Client: How does a binder grip a surface where acidic side chains sit among hydrophobic patches and exposed backbone? My target is a transcriptional antiterminator from the Pseudomonas aeruginosa group, and my binder is an 89-residue helical minibinder.

The target: MDGYRPIACDLHDYLEIACLYRYRLRLELDGDLCFEAEARTTLIQADQPGGDKAEYLEVEVDGATRLLRLDRLQSITALTEGALFRHVRLR

The starting binder: NLEEEIEALYEAQGKRVEEIAEEEGDSLEARRLKISFRRLGFALKALREGGDAELAKRALEFLAKVEDADFSEKLEEIIEALEEEIESQ

Modelled complex:
Amino acid sequence: MDGYRPIACDLHDYLEIACLYRYRLRLELDGDLCFEAEARTTLIQADQPGGDKAEYLEVEVDGATRLLRLDRLQSITALTEGALFRHVRLR
Amino acid sequence: NLEEEIEALYEAQGKRVEEIAEEEGDSLEARRLKISFRRLGFALKALREGGDAELAKRALEFLAKVEDADFSEKLEEIIEALEEEIESQ
């Protein structure tokens, strides 16, 4: 109902780890959207001037950058060998 | 040295996290401070455990984009020093 709703801080740590080590992730989003991407960074920015800030995951898909709102992610799965986590439900 | 500078920011950020948690709880601003705190910790760990300047730099690069001007200026100085260390290896 209100704009962005933050994910749990412990869950955000998994995204930080993924970005730090540049994991390849399988991402499941709302609307049955699922794809693989390389984690790059997290960001906090406003959708519009004066609006609420939201958290985003910046990823690379086929050489192109995309920003994904964290409250739209249902799960992440680390595909990188030796990753510190495997499958994490965010929502 | 760089570890001491990063540790000073880490300790300062930890205090800010405690203060905002007491005032606001789990707000988005409190979360931003927790992220900064965790990334400073990752950078320290990278340097202390393996001298990994590149990993430390990576952990800090995003903070320079989101922190306030004074904090960002300090981070940029640290990032530049890490780049110099990487190039000297």

Consultant: It has to cover nonpolar surface while giving partners to the polar groups it takes away from water. Every verdict on binding here comes from a prediction, with structures and outcomes alike computed rather than measured. Each trial makes one substitution in the best binder so far, the parent sequence.

Client: Might p.Arg58Glu, in helix 3, be expected to bind more poorly?

Consultant: Yes, poorer binding is expected. Arg58 hydrogen-bonds to the backbone of target Leu20 and lies against target Arg22 despite their like charges. Glutamate looks complementary, yet the variant has no reliable placement. The backbone bond may matter more than the repulsion.

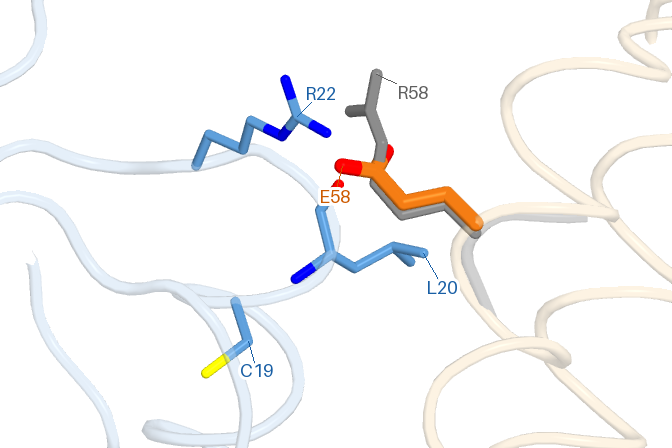
The p.Arg58Glu variant overlaid on the parent pose, with the old side chain gray, the new one orange, and target Cys19, Leu20 and Arg22 blue. Each close-up shows one of several predicted models, with close polar atoms joined by dashes; a bond that most other predictions lack is treated as absent in the text.

Client: Does p.Leu28Asn, in helix 2, enhance affinity over the parent sequence?

Consultant: No, predicted affinity is diminished. Leu28 rests against target Tyr4, Lys53 and Glu55, whereas the asparagine variant cannot be placed with confidence. A small amide probably suits that ring and those side-chain carbons poorly.

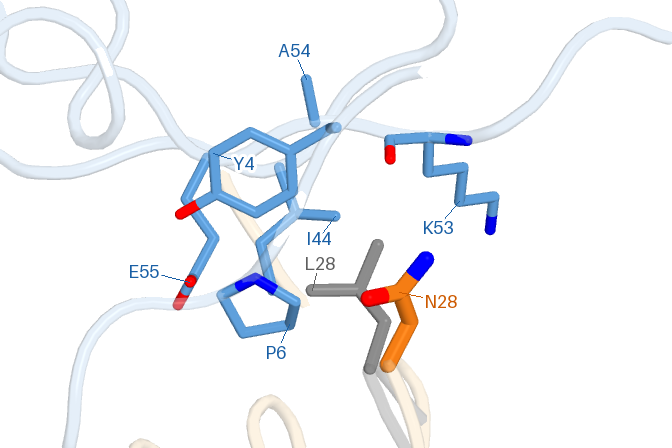
The p.Leu28Asn variant overlaid on the parent pose, near target Tyr4, Lys53 and Glu55.

Client: And p.Ile35Leu, in helix 2: good idea or bad idea for binding?

Consultant: Bad idea; predicted binding drops. Ile35 sits against target His12, and with leucine the binding arrangement is uncertain. Since the two are isomers, shape is the likely issue.

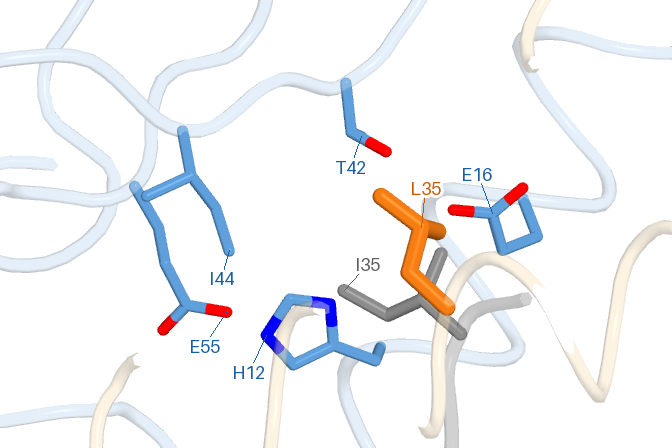
The p.Ile35Leu substitution beside target His12, Glu16 and Thr42.

Client: Should p.Ile20Val, in helix 1, weaken binding?

Consultant: No; predicted binding is similar. Ile20 has no consistent contact with the target, so trimming it plausibly costs little, though the variant's placement is uncertain. The starting design remains the parent sequence.

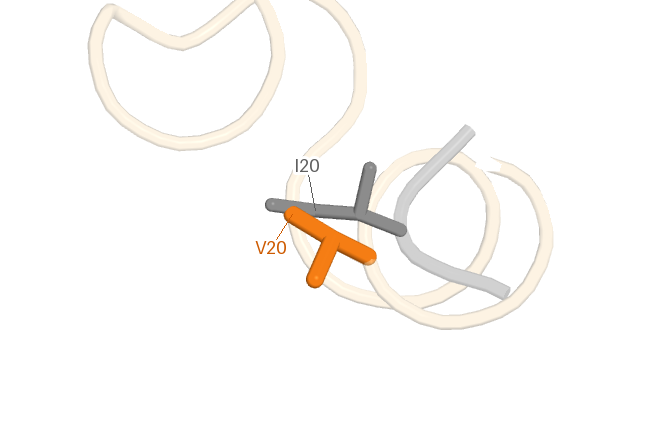
The p.Ile20Val substitution, with no target residue close enough to draw.

Client: Does p.Leu28Phe show enhanced affinity?

Consultant: Yes, predicted affinity is enhanced, and this becomes the parent sequence. Phenylalanine keeps target Tyr4 and Lys53, gives up Glu55, and reaches Ile44 and Ala54, so a broad ring seems to cover this patch better. Elsewhere, binder Arg39 gains a hydrogen bond to the backbone of target Thr42, and binder Phe62 settles against target Cys19 and Leu20.

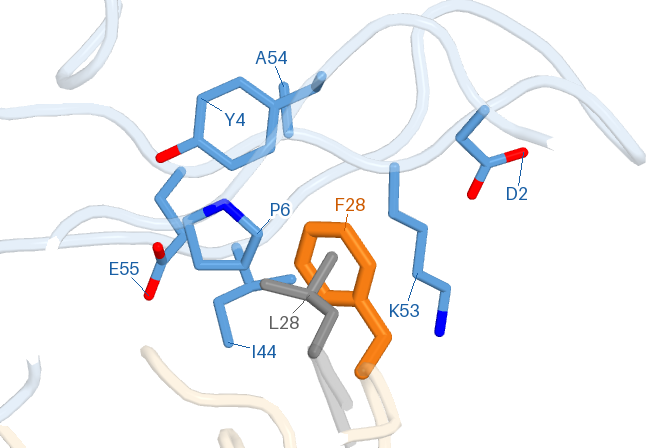
The p.Leu28Phe substitution among target Tyr4, Ile44, Lys53 and Ala54.

Client: Is p.Leu55Phe, in helix 3, a good or bad idea?

Consultant: Bad idea; modelled binding drops. Leu55 nestles against target Leu20 and Tyr21, but no dependable arrangement emerges with phenylalanine. The ring may be too bulky here.

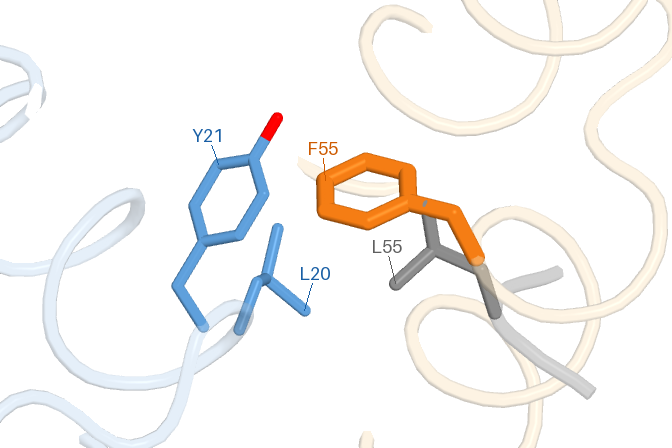
The p.Leu55Phe substitution beside target Leu20 and Tyr21.

Client: Might p.Arg39Gln, in helix 2, bind more poorly?

Consultant: Yes, far poorer binding is expected. Arg39 forms a salt bridge with target Glu16 and hydrogen-bonds to both the side chain and backbone of target Thr42. The variant's contacts are unresolved. Glutamine can donate hydrogen bonds, but presumably lacks the charge and reach needed.

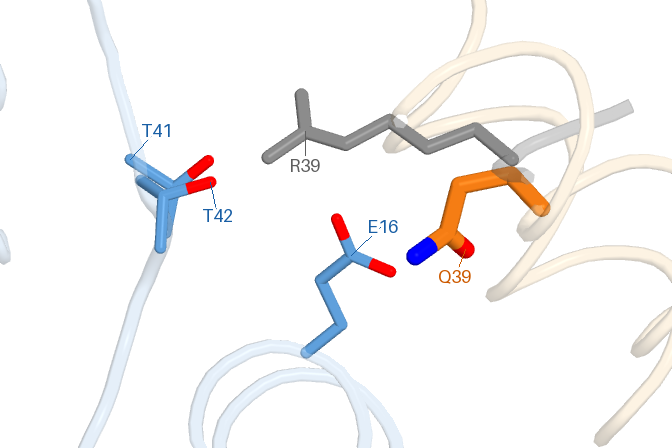
The p.Arg39Gln substitution near target Glu16, Thr41 and Thr42.

Client: Does p.Ala59Ile, in helix 3, improve on the parent sequence's affinity?

Consultant: No, computed affinity is greatly diminished. Ala59 only grazes target Leu20, and the isoleucine variant finds no convincing fit. There may be no room for a larger, branched side chain.

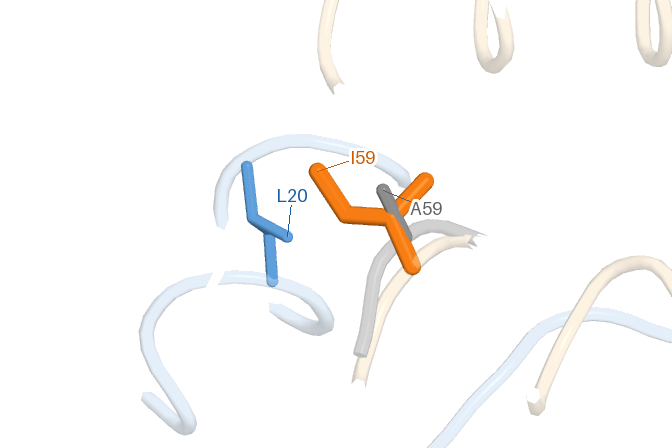
The p.Ala59Ile variant overlaid on the parent pose, beside target Leu20.

Client: What about p.Arg31Trp, in helix 2: good idea or bad?

Consultant: Bad idea; binding is predicted to drop. Arg31 touches target Pro6, hydrogen-bonds to the Ile7 backbone and forms a salt bridge with Glu55. Tryptophan keeps those neighbours and the backbone bond and adds target His12, but loses the salt bridge, a plausible cause of the drop. Elsewhere, binder Lys34 gains target Cys9, while binder Phe28, Arg39 and Lys65 lose target Ala54, the Thr42 backbone and Thr41, respectively.

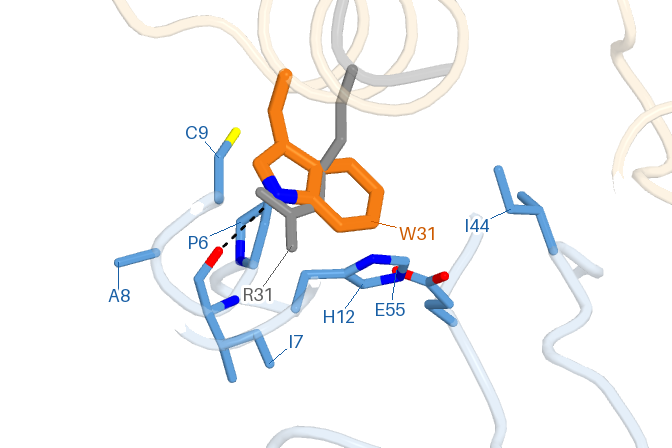
The p.Arg31Trp substitution among target Pro6, Ile7, His12 and Glu55.

Client: Would you expect poorer binding from p.Arg39Leu?

Consultant: Yes, much poorer binding is predicted, with no trustworthy placement. Leucine can make neither arginine's salt bridge to target Glu16 nor its hydrogen bonds to Thr42. Together with glutamine, this suggests a need for a long, positive side chain.

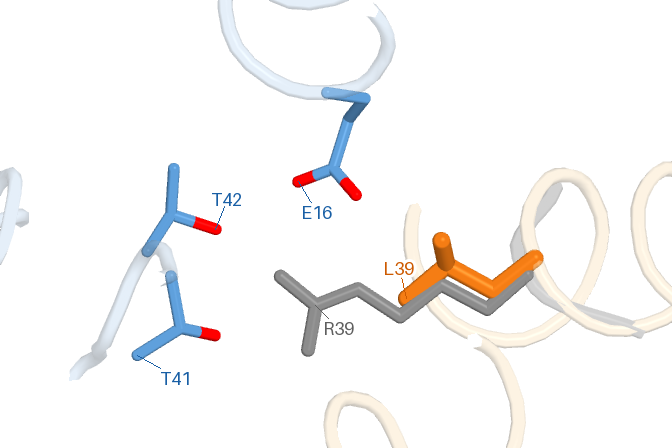
The p.Arg39Leu variant overlaid on the parent pose, near target Glu16, Thr41 and Thr42.

Client: Is affinity enhanced by p.Phe62Asp, in helix 3?

Consultant: No, predicted affinity is comparable, so the parent sequence stays. Phe62 lies against target Cys19, Leu20 and Thr41, whereas aspartate only brushes Arg22, Arg40 and Thr41. Binder Lys65 also leaves target Thr41. Apparently the ring's packing brings little net benefit.

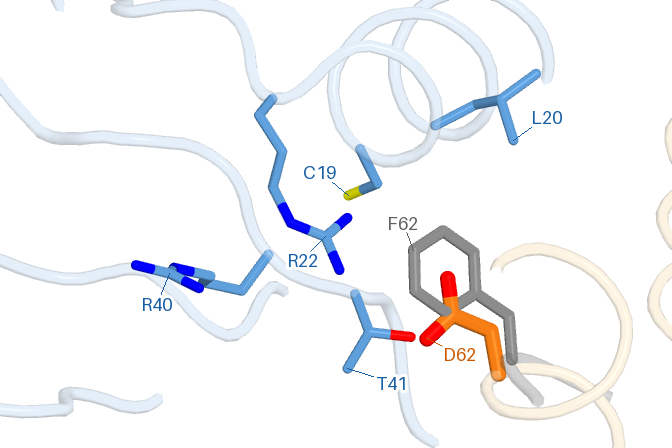
The p.Phe62Asp substitution near target Cys19, Leu20, Arg22, Arg40 and Thr41.

Client: Good idea or bad for binding: p.Phe42Ile, in helix 2?

Consultant: Bad idea; predicted binding falls sharply. Phe42 spans Glu16 and Leu20 on the target's helix, and how the variant would sit is unclear. Isoleucine is hydrophobic too, but probably cannot cover the same stretch.

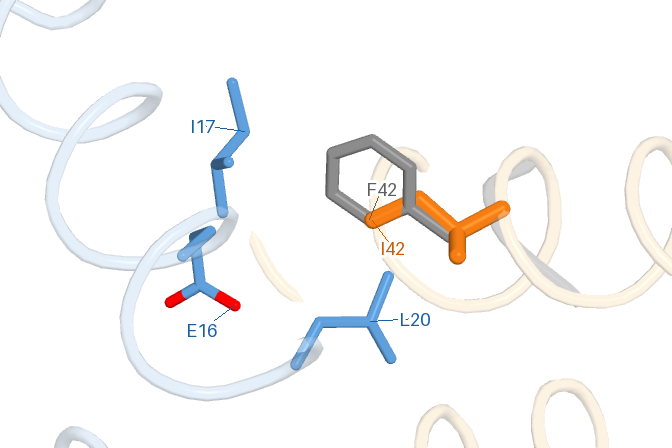
The p.Phe42Ile variant overlaid on the parent pose, beside target Glu16, Ile17 and Leu20.

Client: Might p.Arg31Lys bind the target more poorly?

Consultant: Yes, far poorer binding is expected, and the complex is ill-defined. Lysine keeps the charge, but perhaps only arginine's broad guanidinium group can engage target Glu55 and the Ile7 backbone together. Tryptophan, which keeps the backbone bond, costs less.

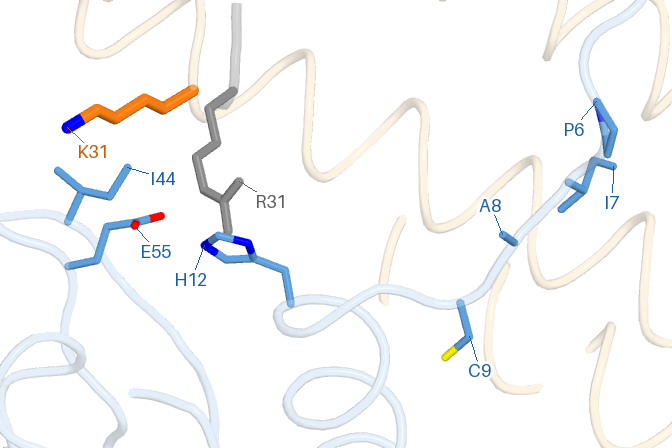
The p.Arg31Lys substitution near target Pro6, Ile7 and Glu55.

Client: Does p.Phe62Met show enhanced affinity over the parent sequence?

Consultant: Yes, predicted affinity is greatly enhanced, and Met62 is carried forward. Of the ring's target partners, Cys19, Leu20 and Thr41, methionine keeps only Cys19. Binder Arg32 also loses target Ile44, and binder Lys65 loses Thr41. These contacts do not explain the gain. Conceivably a flexible, nonpolar chain avoids both the ring's bulk and the cost of partly burying aspartate.

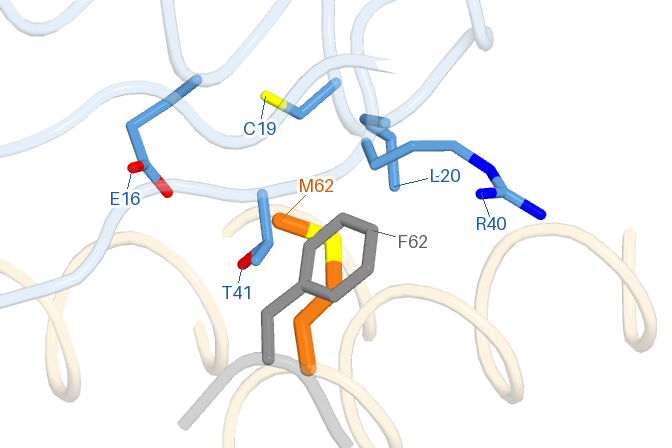
The p.Phe62Met substitution beside target Cys19, Leu20 and Thr41.

Client: On this parent sequence, is p.Ile35Leu a good or bad idea?

Consultant: Bad idea; computed binding drops again. Leucine leans on target Glu16 instead of His12. Although binder Met62 gains target Thr41, binder Arg31 loses its bond to the target's Ile7 backbone and its packing against Glu55. Isoleucine may help keep that arginine seated.

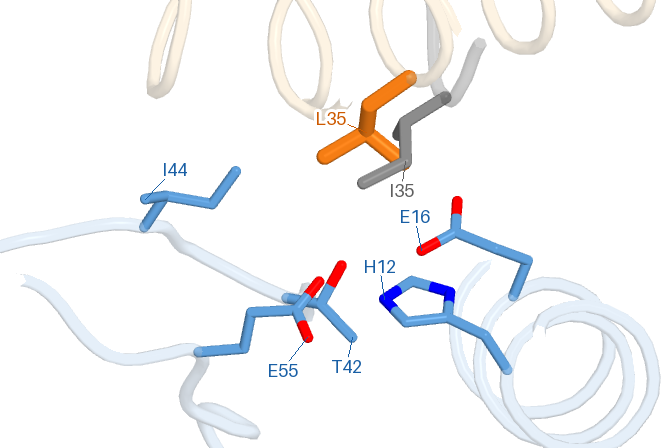
The p.Ile35Leu substitution among target His12, Glu16 and Glu55.

Client: Should p.Phe28Trp be expected to weaken binding?

Consultant: No; it is predicted to bind better, and Trp28 joins the parent sequence. Tryptophan retains target Tyr4, Ile44, Lys53 and Ala54 and adds Met1, Pro6 and Glu55. The larger ring seems to bridge the target's N-terminal loop and strands more fully.

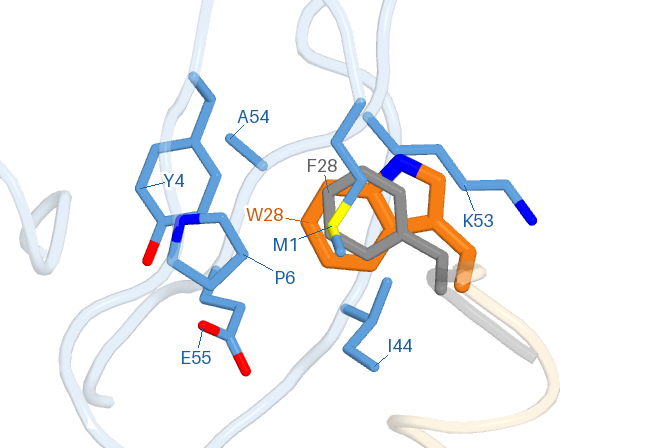
The p.Phe28Trp substitution among target Met1, Tyr4, Pro6, Ile44 and Glu55.

Client: Does p.Trp28Leu enhance affinity, now that Met62 is present?

Consultant: No, modelled affinity is diminished. Leucine holds target Tyr4, Lys53 and Glu55 but loses Met1, Pro6, Ile44 and Ala54, and binder Phe42 parts from target Ile17. Reduced coverage is the likely cost.

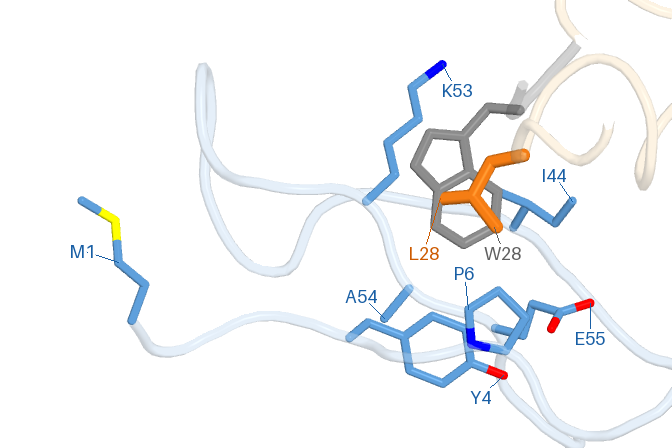
The p.Trp28Leu substitution near target Tyr4, Ile44, Lys53 and Glu55.

Client: And p.Leu55Ile: good idea or bad?

Consultant: Neither, really. Predicted binding holds steady, and Leu55 stays. Both isomers contact target Leu20 and Tyr21, so this spot seems to accept either shape. Meanwhile, binder Arg31 gains target Met1, and binder Arg39 loses a hydrogen bond to target Thr41.

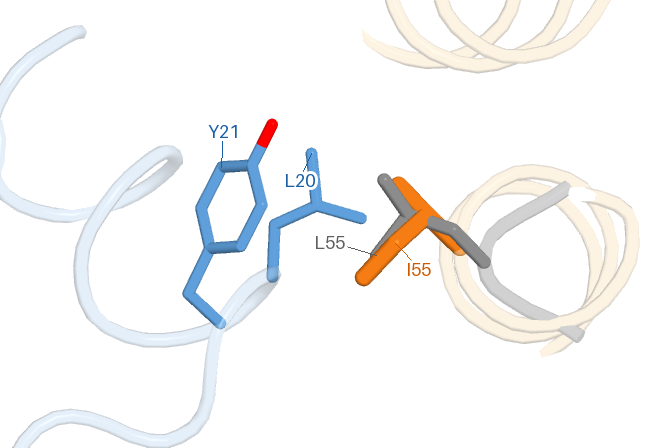
The p.Leu55Ile substitution beside target Leu20 and Tyr21.

Client: Might p.Trp28Tyr bind more poorly?

Consultant: Yes, far poorer binding is expected. Of tryptophan's broad patch, tyrosine keeps only target Lys53, also hydrogen-bonding to its backbone, and binder Phe42 loses target Ile17. Since phenylalanine does well here, the hydroxyl may be drawing the ring out of position.

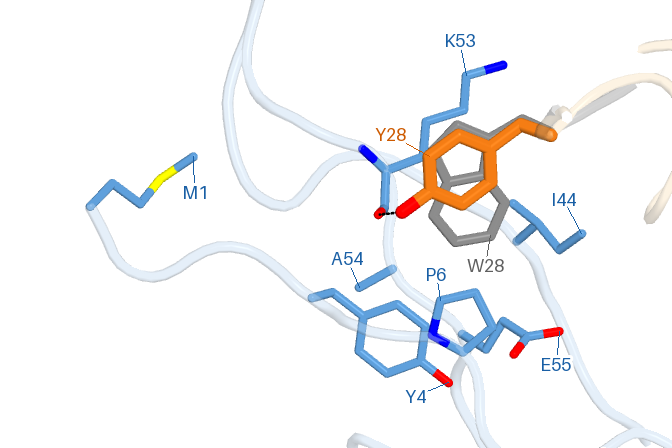
The p.Trp28Tyr substitution among target Tyr4, Pro6, Ile44 and Lys53.

Client: Which design comes out best overall?

Consultant: The one carrying p.Leu28Trp and p.Phe62Met. It is predicted to bind far better than the starting design, with a confidently modelled interface.

Its sequence: NLEEEIEALYEAQGKRVEEIAEEEGDSWEARRLKISFRRLGFALKALREGGDAELAKRALEMLAKVEDADFSEKLEEIIEALEEEIESQ

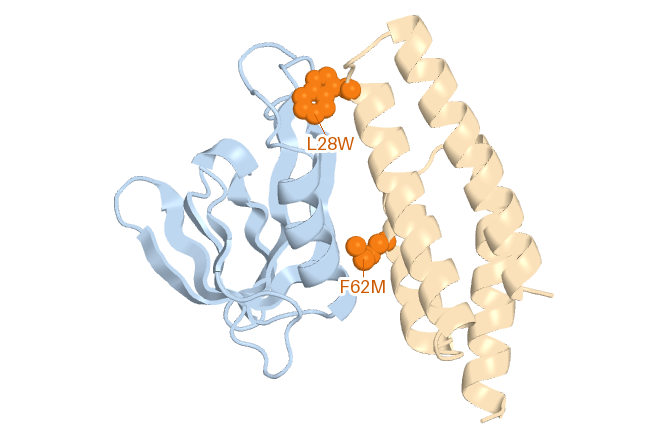
The final complex, with the target pale blue, the binder pale orange, and the side chains from p.Leu28Trp and p.Phe62Met as orange spheres.

Client: So what does this target want from a binder?

Consultant: The predictions favor hydrophobic packing interspersed with arginines. On binder helix 2, position 28 prefers a broad, largely nonpolar ring, best of all tryptophan, against the target patch around Tyr4 and Ile44. Binder Arg31 and Arg39 pair with target Glu55 and Glu16, respectively, while also bonding to target backbone. Binder Ile35 suits target His12, and binder Phe42 covers target Glu16, Ile17 and Leu20. Binder Arg38 pairs with target Asp13, though no trial tests it.

On binder helix 3, they favor leucine or isoleucine at 55, arginine at 58 and a small alanine at 59, all around target Leu20, with flexible methionine at 62 against target Cys19.

They argue against replacing the arginines at 31, 39 or 58, even with lysine at 31. They also disfavor asparagine or tyrosine at 28, leucine at 35, isoleucine at 42, and extra bulk at 55 or 59.